# An antibody Fv against a phage DNA-binding domain protein

The starting design was an antibody Fv set against a largely helical face of a DNA-binding domain protein from unclassified Caudoviricetes.

Target: MNNEEVISLIKIYIDDHFAGSQSQYAESMNVSPQFVSAVLRNKKSPSKQMMEHIGVEKIVTTSYKSK

Starting design: VH: QVQLQQSGAELVRPGASVTLSCKASGYDLNIRAMHWVKQTPVHGLEWIGTIDKLTDKTAYNQKFKGKAILTAGKSSSTAYMELRSLTSEDSAVYYCTGSHDTKRYWGQGTLVTVSA VL: DVVMTQTPLSLPVSLGDQASISCRSSQSLLDSKGETYVHWYLQKPGQSPNLLIYKTSERASGVPDRFSGSGSGTDFTLKISRVEAEDLGVYFCSQLYTGRLTFGGGTKLEIK

A model of the two together, with the target as the first chain:
């Protein structure tokens, strides 16, 4: 699952449970509305609570390419 | 386009159980929530509960705990509500409803009549 | 749960009248951005509810401009500037601010 797919799930959850209010969702996740907006614009990663809430976790992988 | 198609009217006896269905098209129940609502002339529109497979949570109005059981099937895009131990107070129109792009969509309703 | 108290229960009118329907929430629905998310529905006989107003004041697609919504905090109003026959039915307010869906008791708009 990539970043865009995670963002889509968060948008769907906000729509389904808060009638589209990003600020009410932010309050429920104990983050600022500005942070939620940044996450939805793919400028920041979701908080741990936001990821856990939709059943995802961030996996960091390392790869190397030749010069 | 979102469409919510509910099962047909039910005429049932007191003490029985009934299962109502809500088939969704253009609305993915694996990632979207479905709400169920009861309508009577006396009480108006009452939220029964919500099933959300994405978060693996089902929430109920306390009034309907033990009365209603919400489930959903993956392969058919269908949500279900079982109503148990029916009485005349359960006679109502029942709706499924969900949000998509800040708009709320409603099924056409299922009339349940409980009669001796 | 948030209680939505709707008045009046019945609103008899003549065609062409103004109509005003009130909905009061048991707690503030104002979010930290100063926005509210009360929706209004019209249910015509034999039909499911149809969305009229979302986010307190935004008309849904295809809804005539004679319908307007307003309010903030705990007090919300739906106005119809000139009632037409197609406007008759039962009006409901609703909220999903707290993650639990609740509705007003309904207002029957009917001919006097």
């Amino acid at each position: 699952m990539n970043n865009e797919e995670v963002i889509s799930l968060i948008k769907i959850y906000i729509d389904d449970h808060f009638a589209g209010s990003q600020s009410q969702y932010a309050e429920s996740m104990n983050v600022s509305p500005q942070f939620v907006s940044a996450v939805l614009r793919n400028k920041k990663s979701p908080s741990k609570q936001m990821m856990e809430h939709i059943g995802v976790e961030k996996i960091v992988t390392t790869s190397y390419k030749s010069k | 386009q979102v469409q919510l198609q509910q099962s047909g009217a039910e005429l049932v006896r007191p003490g029985a159980s009934v299962t109502l269905s809500c088939k969704a098209s253009g609305y993915d129940l694996n990632i979207r929530a479905m709400h169920w609502v009861k309508q009577t002339p006396v009480h108006g529109l009452e939220w029964i509960g919500t099933i959300d497979k994405l978060t693996d949570k089902t929430a109920y109005n306390q009034k309907f705990k033990g009365k209603a059981i919400l489930t959903a099937g993956k392969s058919s895009s269908t949500a279900y509500m079982e109503l148990r131990s029916l009485t005349s107070e359960d006679s109502a129109v029942y709706y499924c409803t969900g949000s998509h792009d800040t708009k709320r969509y409603w099924g056409q309703g299922t009339l349940v009549t409980v009669s001796a | 749960d948030v209680v939505m108290t709707q008045t009046p229960l019945s609103l008899p009118v003549s065609l062409g009248d103004q109509a005003s329907i009130s909905c009061r929430s048991s707690q503030s629905l104002l979010d930290s951005k100063g926005e509210t998310y009360v929706h209004w529905y019209l249910q015509k006989p034999g039909q499911s509810p149809n969305l009229l107003i979302y986010k307190t004041s935004e008309r849904a697609s295809g809804v005539p401009d004679r319908f307007s919504g307003s309010g903030s905090g705990t007090d919300f109003t739906l106005k119809i500037s000139r009632v037409e026959a197609e406007d008759l039915g039962v009006y409901f307010c609703s909220q999903l601010y707290t993650g639990r869906l609740t509705f007003g008791g309904g207002t029957k708009l009917e001919i006097k």

All structures and outcomes were computed, and none was measured experimentally. Numbering is sequential along each chain.

Heavy-chain CDR-H1 covered target L9 and I12, and its R32 formed salt bridges with target D15 and D16. CDR-H2 reached target Y13, H17, H53 and I54, while CDR-H3 met D15. The light chain lay over the target stretch from H17 to Q24.

## Around target H17 and the neighbouring loop

The first candidate combined heavy-chain S99M with light-chain L96D. The serine had rested against target D15, the leucine against H17. Predicted affinity decreased sharply, and no reliable pose emerged. Burying a carboxylate in place of leucine may have been costly, though methionine could also have crowded the interface.

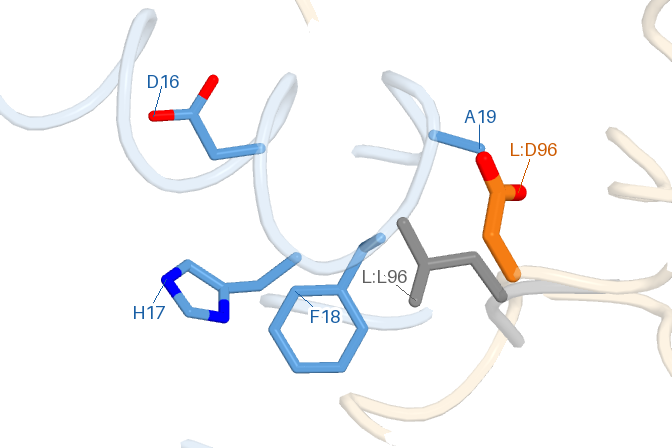
Light-chain L96D overlaid on the earlier pose, with the old side chain gray, the new one orange and target D16–A19 blue. Throughout, dashed lines are the polar contacts of just the one model drawn; the discussion ignores those that don't recur across predictions.

Heavy-chain L54Y changed a leucine lying on target L9 and I54, while light-chain S32R changed a serine grazing target S23 and P33. The pair brought a large predicted loss. The binding mode was uncertain, but tyrosine was possibly too bulky for that aliphatic patch.

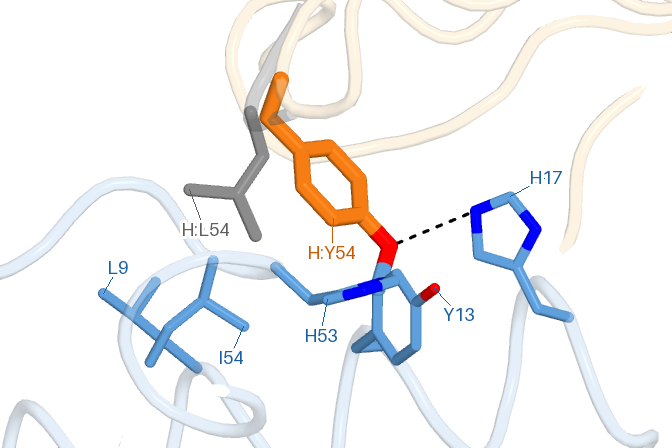
Heavy-chain L54Y near target L9, Y13 and I54.

Next came light-chain K33V and Y37W. The lysine had only brushed target S23, whereas the tyrosine covered target A19, G20 and S21. This candidate was a poorer predicted binder and could not be placed reliably. Perhaps the larger indole fitted the loop badly.

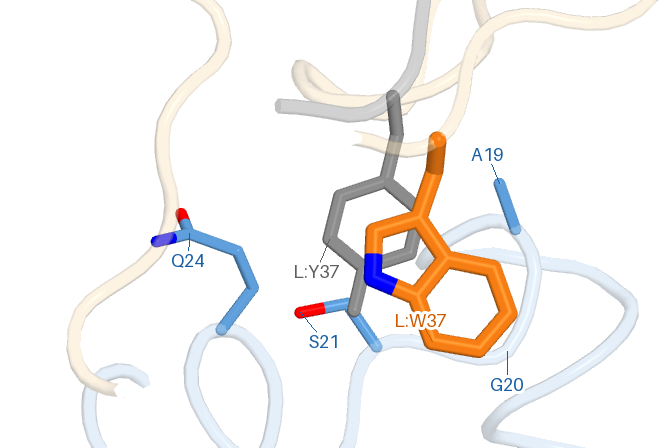
Light-chain Y37W beside target A19–S21 and Q24.

## The target helices and their flanks

Heavy-chain I31Y, A33N, H100N and D101Y were tried together. The isoleucine had touched target L9 and I12, and the alanine backbone had hydrogen-bonded to D16. Target D15 had been skimmed by the histidine and bonded to the aspartate backbone. Predicted affinity fell steeply. No dependable pose showed why, although larger CDR-H1 side chains could have crowded the helix.

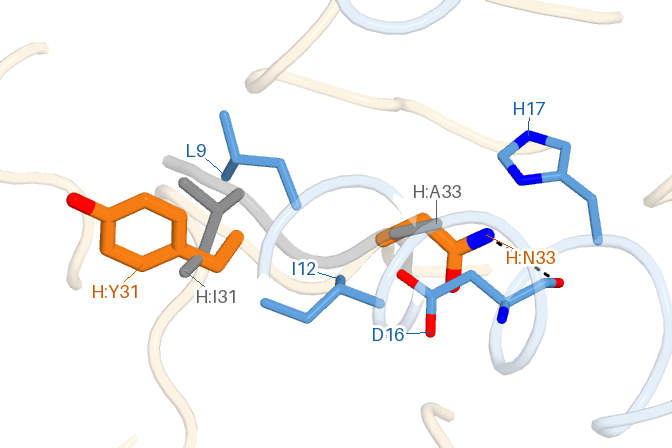
Heavy-chain I31Y and A33N facing target L9, I12, D16 and H17.

Another candidate joined heavy-chain K57Y to light-chain L96W, T98S and G99Y. Only the leucine had made firm contact, with target H17; the others lightly touched target H53, Q24, H17 or F18. The result was a predicted loss, with unresolved contacts. CDR-L3 may have lacked room for the added rings.

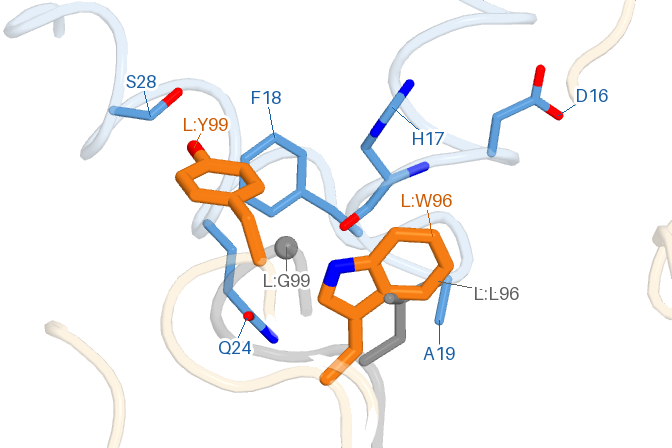
Light-chain L96W and G99Y overlaid on the earlier pose, near target H17, F18 and Q24.

Heavy-chain T55Y and light-chain Y37V replaced a threonine against target Y13 and H53 and the tyrosine over target A19–S21. They made a much poorer predicted binder with no clear placement, possibly by crowding one site and uncovering the other. The starting design remained the current lead.

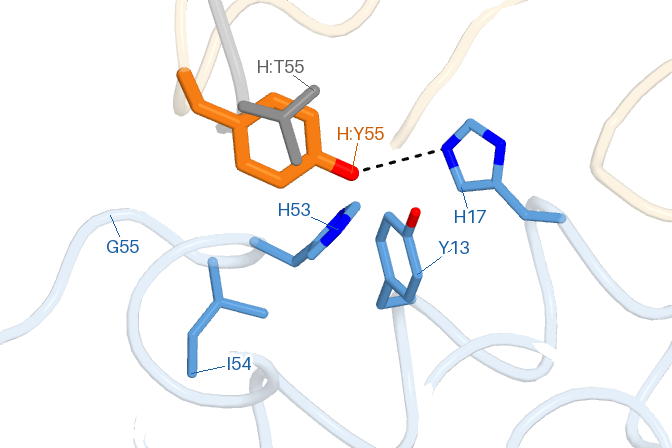
Heavy-chain T55Y near target Y13, H53 and I54.

## The aromatic patch at target Y13, H17 and F18

Heavy-chain D52Y was paired with light-chain K33Q. The aspartate had hydrogen-bonded to target H17, and the lysine had scarcely reached S23. Predicted affinity increased greatly, making this the current lead.

The new tyrosine lay against target Y13 and H17, and the glutamine met P33. Light-chain L96 and Y97 gained contact with target F18, light-chain Y37 exchanged target A19 for Q24, and heavy-chain T55 left target Y13 and H53. Packing among aromatic rings plausibly outweighed the lost hydrogen bond, though neither mutation was tested alone.

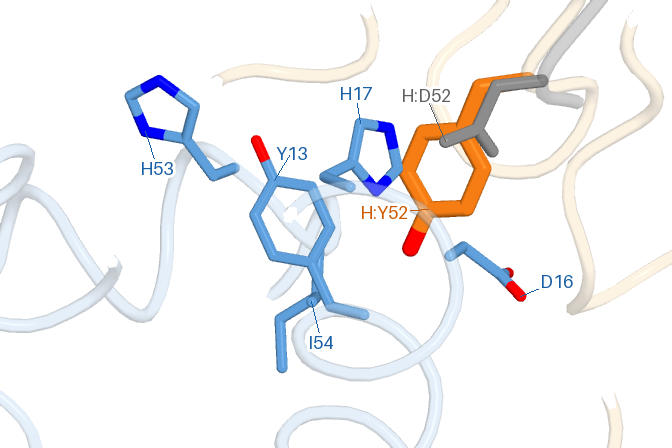
Heavy-chain D52Y beside target Y13, H17 and H53.

On that background came light-chain Q33S, Y37H, K55T and Y97P. In order, the old residues had touched target P33; S21, S23 and Q24; A19 and G20, faintly; and F18 and Q24. A large predicted loss followed, without a trustworthy pose. Proline removed an aromatic ring and may also have distorted CDR-L3.

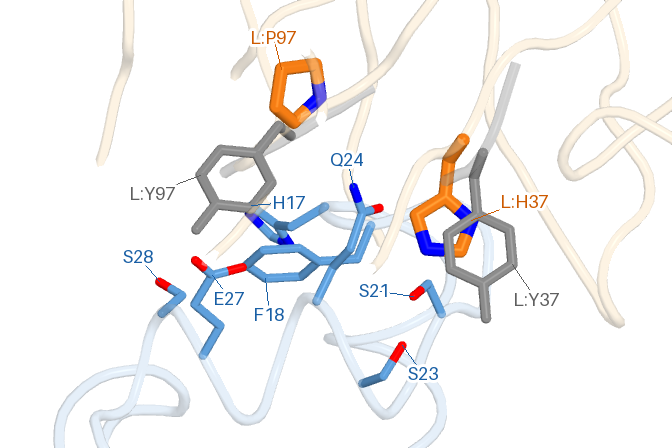
Light-chain Y97P and Y37H overlaid on the earlier pose, with target F18, S21, S23 and Q24.

Heavy-chain S99A accompanied light-chain Y37Q and T98D. The serine had contacted target D15, and the tyrosine had covered S21 and Q24 while hydrogen-bonding to S23. The threonine lay on target F18 and bonded backbone to backbone with H17. This was a better predicted binder and became the current lead.

Alanine only grazed target D15 and D16, glutamine retained S21, and aspartate preserved the threonine's contacts, as a backbone bond readily allows. These contacts did not explain the gain.

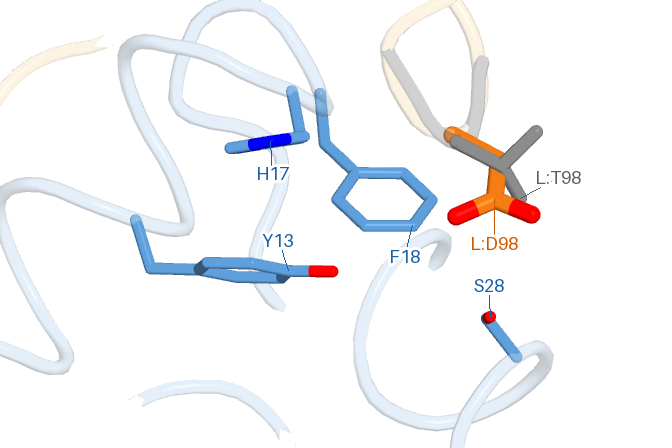
Light-chain T98D beside target H17 and F18.

The following candidate carried heavy-chain Y52S with light-chain L29Y and D98P. The tyrosine had leaned on target Y13 and H17, the leucine had brushed Q24, and the aspartate had engaged H17 and F18. Predicted affinity dropped greatly, leaving the pose uncertain. Serine presumably surrendered the aromatic packing, and proline, rigid and lacking an amide hydrogen, could have disrupted the backbone pairing.

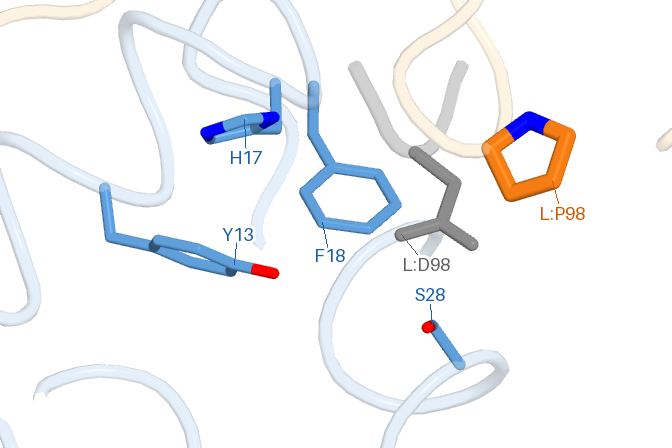
Light-chain D98P near target Y13, H17 and F18.

Light-chain D31G and L96S shortened an aspartate hydrogen-bonded to target S23 and a leucine nestled against H17, F18 and A19. The predicted loss was large. No convincing complex formed, perhaps because polar and hydrophobic support were removed together.

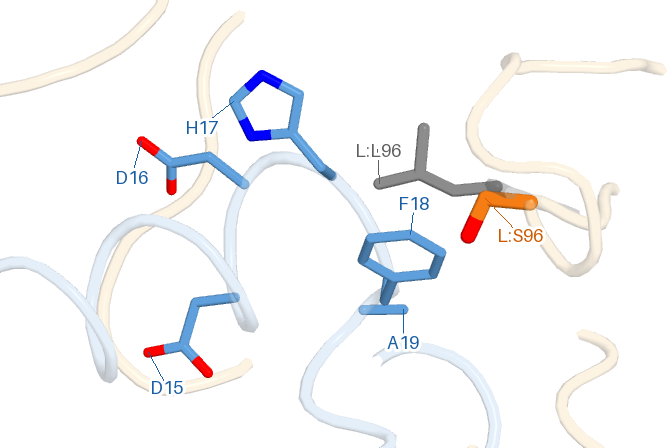
Light-chain L96S overlaid on the earlier pose, facing target H17–A19.

## Target H53 and I54 and the adjoining centre

Heavy-chain T55I and K103N arrived with light-chain L29F and E35S. The threonine had touched target I54 and the leucine had skimmed Q24; the other two lacked stable target contacts. A predicted gain made this the current lead.

Isoleucine spanned target H53 and I54, while the other new residues made little or no contact. Heavy-chain Y52 gained a hydrogen bond to the target H53 backbone, and light-chain K55 met target G20. However, light-chain D31 lost its bond to target S23, and light-chain Q37 left target S21. Added hydrophobic packing by isoleucine was a plausible cause, but it was not isolated.

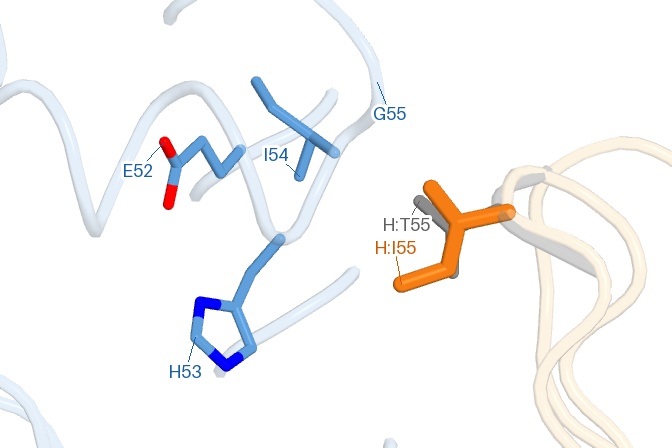
Heavy-chain T55I beside target H53 and I54.

Heavy-chain Y52K, I55T and H100Y were then combined with light-chain Q37Y. The tyrosine had engaged target Y13, H17 and H53, and the isoleucine H53 and I54. The histidine had grazed target D15, and the glutamine had met Q24. This candidate was a far poorer predicted binder.

Lysine hardly reached target Y13 and H17, and threonine kept only I54, which heavy-chain L54 no longer touched. Heavy-chain Y100 found no stable partner, while light-chain Y37 met target S21. Thinner CDR-H2 packing probably contributed.

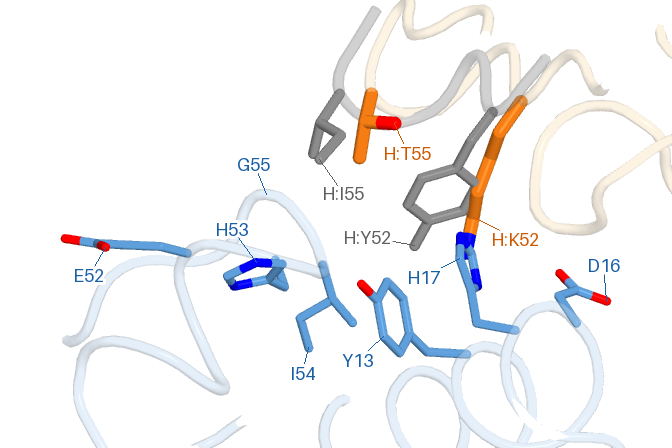
Heavy-chain Y52K and I55T with target Y13, H17, H53 and I54.

Heavy-chain R32K and Y52L altered an arginine that touched target I12 and salt-bridged D16, and the tyrosine linking target Y13, H17 and H53. Predicted affinity decreased steeply, and the Fv sat differently. Lysine kept the salt bridge but traded target I12 for H17, while leucine met F18. Charge and hydrophobicity alone apparently could not maintain the earlier fit.

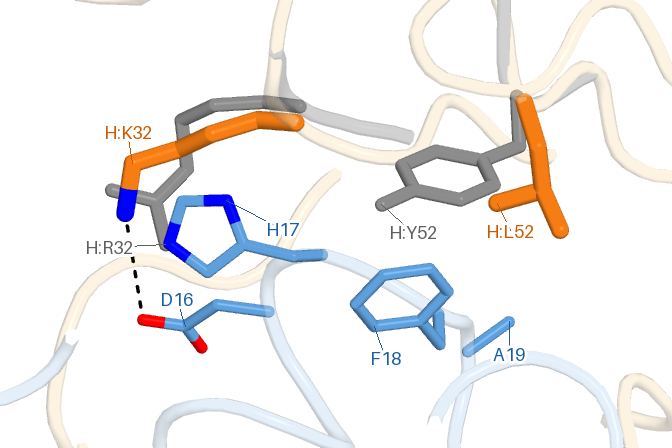
Heavy-chain Y52L and R32K near target D16–A19, with the old binder overlaid on the new pose.

Heavy-chain Y52N and light-chain L96I changed that same tyrosine and the leucine on target H17–A19. The outcome was a predicted loss. Isoleucine retained the leucine's partners, and asparagine hydrogen-bonded to target H17. Heavy-chain A33 also gained contact with target H17, and light-chain D98 bonded to target Y13. These additions seemingly could not make up for the tyrosine's packing and reach.

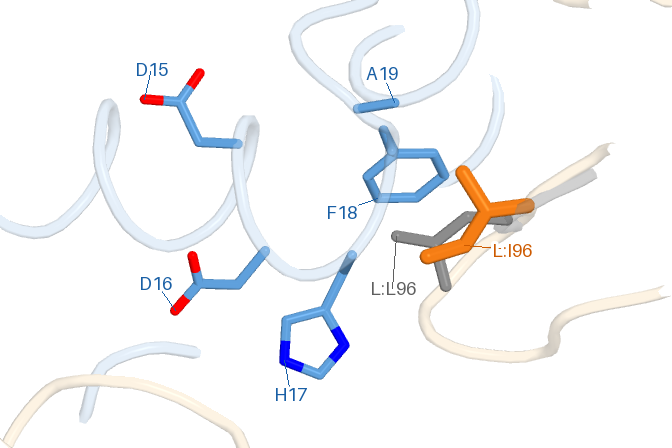
Light-chain L96I against target H17–A19.

Light-chain L96K and G99I replaced the leucine on target H17–A19 and a glycine whose backbone bonded to that of target H17. Predicted affinity fell sharply, and no pose was well defined. Lysine may have buried a charge, or isoleucine may have strained a turn suited to glycine.

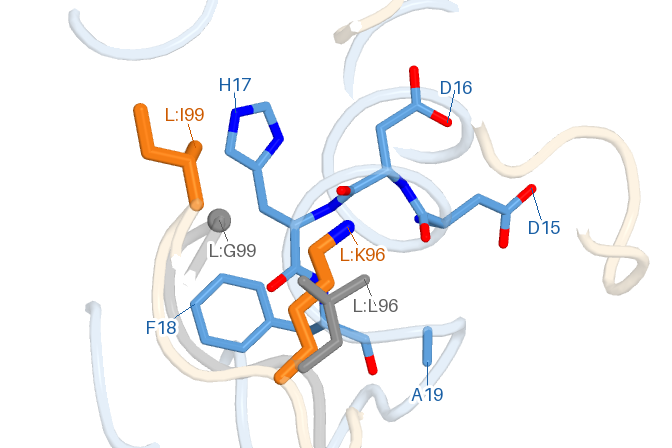
Light-chain L96K and G99I overlaid on the earlier pose, near target H17–A19.

## The whole interface

The best design carried heavy-chain D52Y, T55I, S99A and K103N with light-chain L29F, K33Q, E35S, Y37Q and T98D. It was a far better predicted binder than the start, with a confidently modelled interface.

Final design: VH: QVQLQQSGAELVRPGASVTLSCKASGYDLNIRAMHWVKQTPVHGLEWIGTIYKLIDKTAYNQKFKGKAILTAGKSSSTAYMELRSLTSEDSAVYYCTGAHDTNRYWGQGTLVTVSA VL: DVVMTQTPLSLPVSLGDQASISCRSSQSFLDSQGSTQVHWYLQKPGQSPNLLIYKTSERASGVPDRFSGSGSGTDFTLKISRVEAEDLGVYFCSQLYDGRLTFGGGTKLEIK

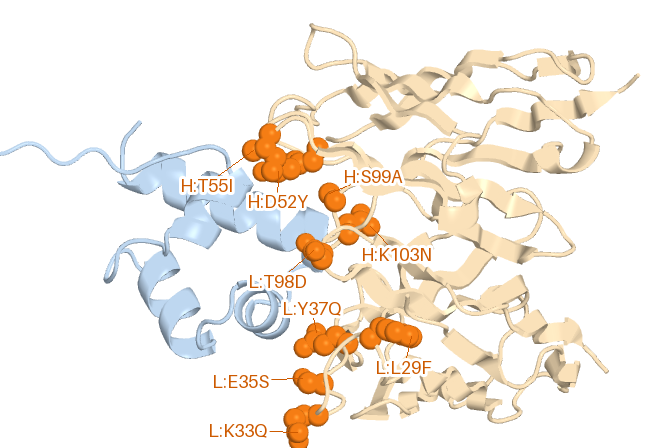
The final complex, with the target pale blue, the binder pale orange and side chains differing from the start as orange spheres.

The predictions favored tyrosine at heavy-chain 52, spanning target Y13, H17 and H53, with aliphatic residues at heavy-chain 54 and 55 against target I54. They retained heavy-chain I31 on target L9 and I12, and heavy-chain R32, A33 and H35 around target D16. Light-chain L96 and Y97 supplied aliphatic and aromatic cover for target F18, while the backbone at light-chain 98 and 99 paired with target H17.

The predictions argued against replacing heavy-chain Y52, enlarging heavy-chain 31, 33 or 54, putting charged, small polar or bulky residues at light-chain 96, introducing proline at light-chain 97 or 98, and giving light-chain G99 a large side chain. Because every candidate combined mutations, these position-by-position preferences remained inferences.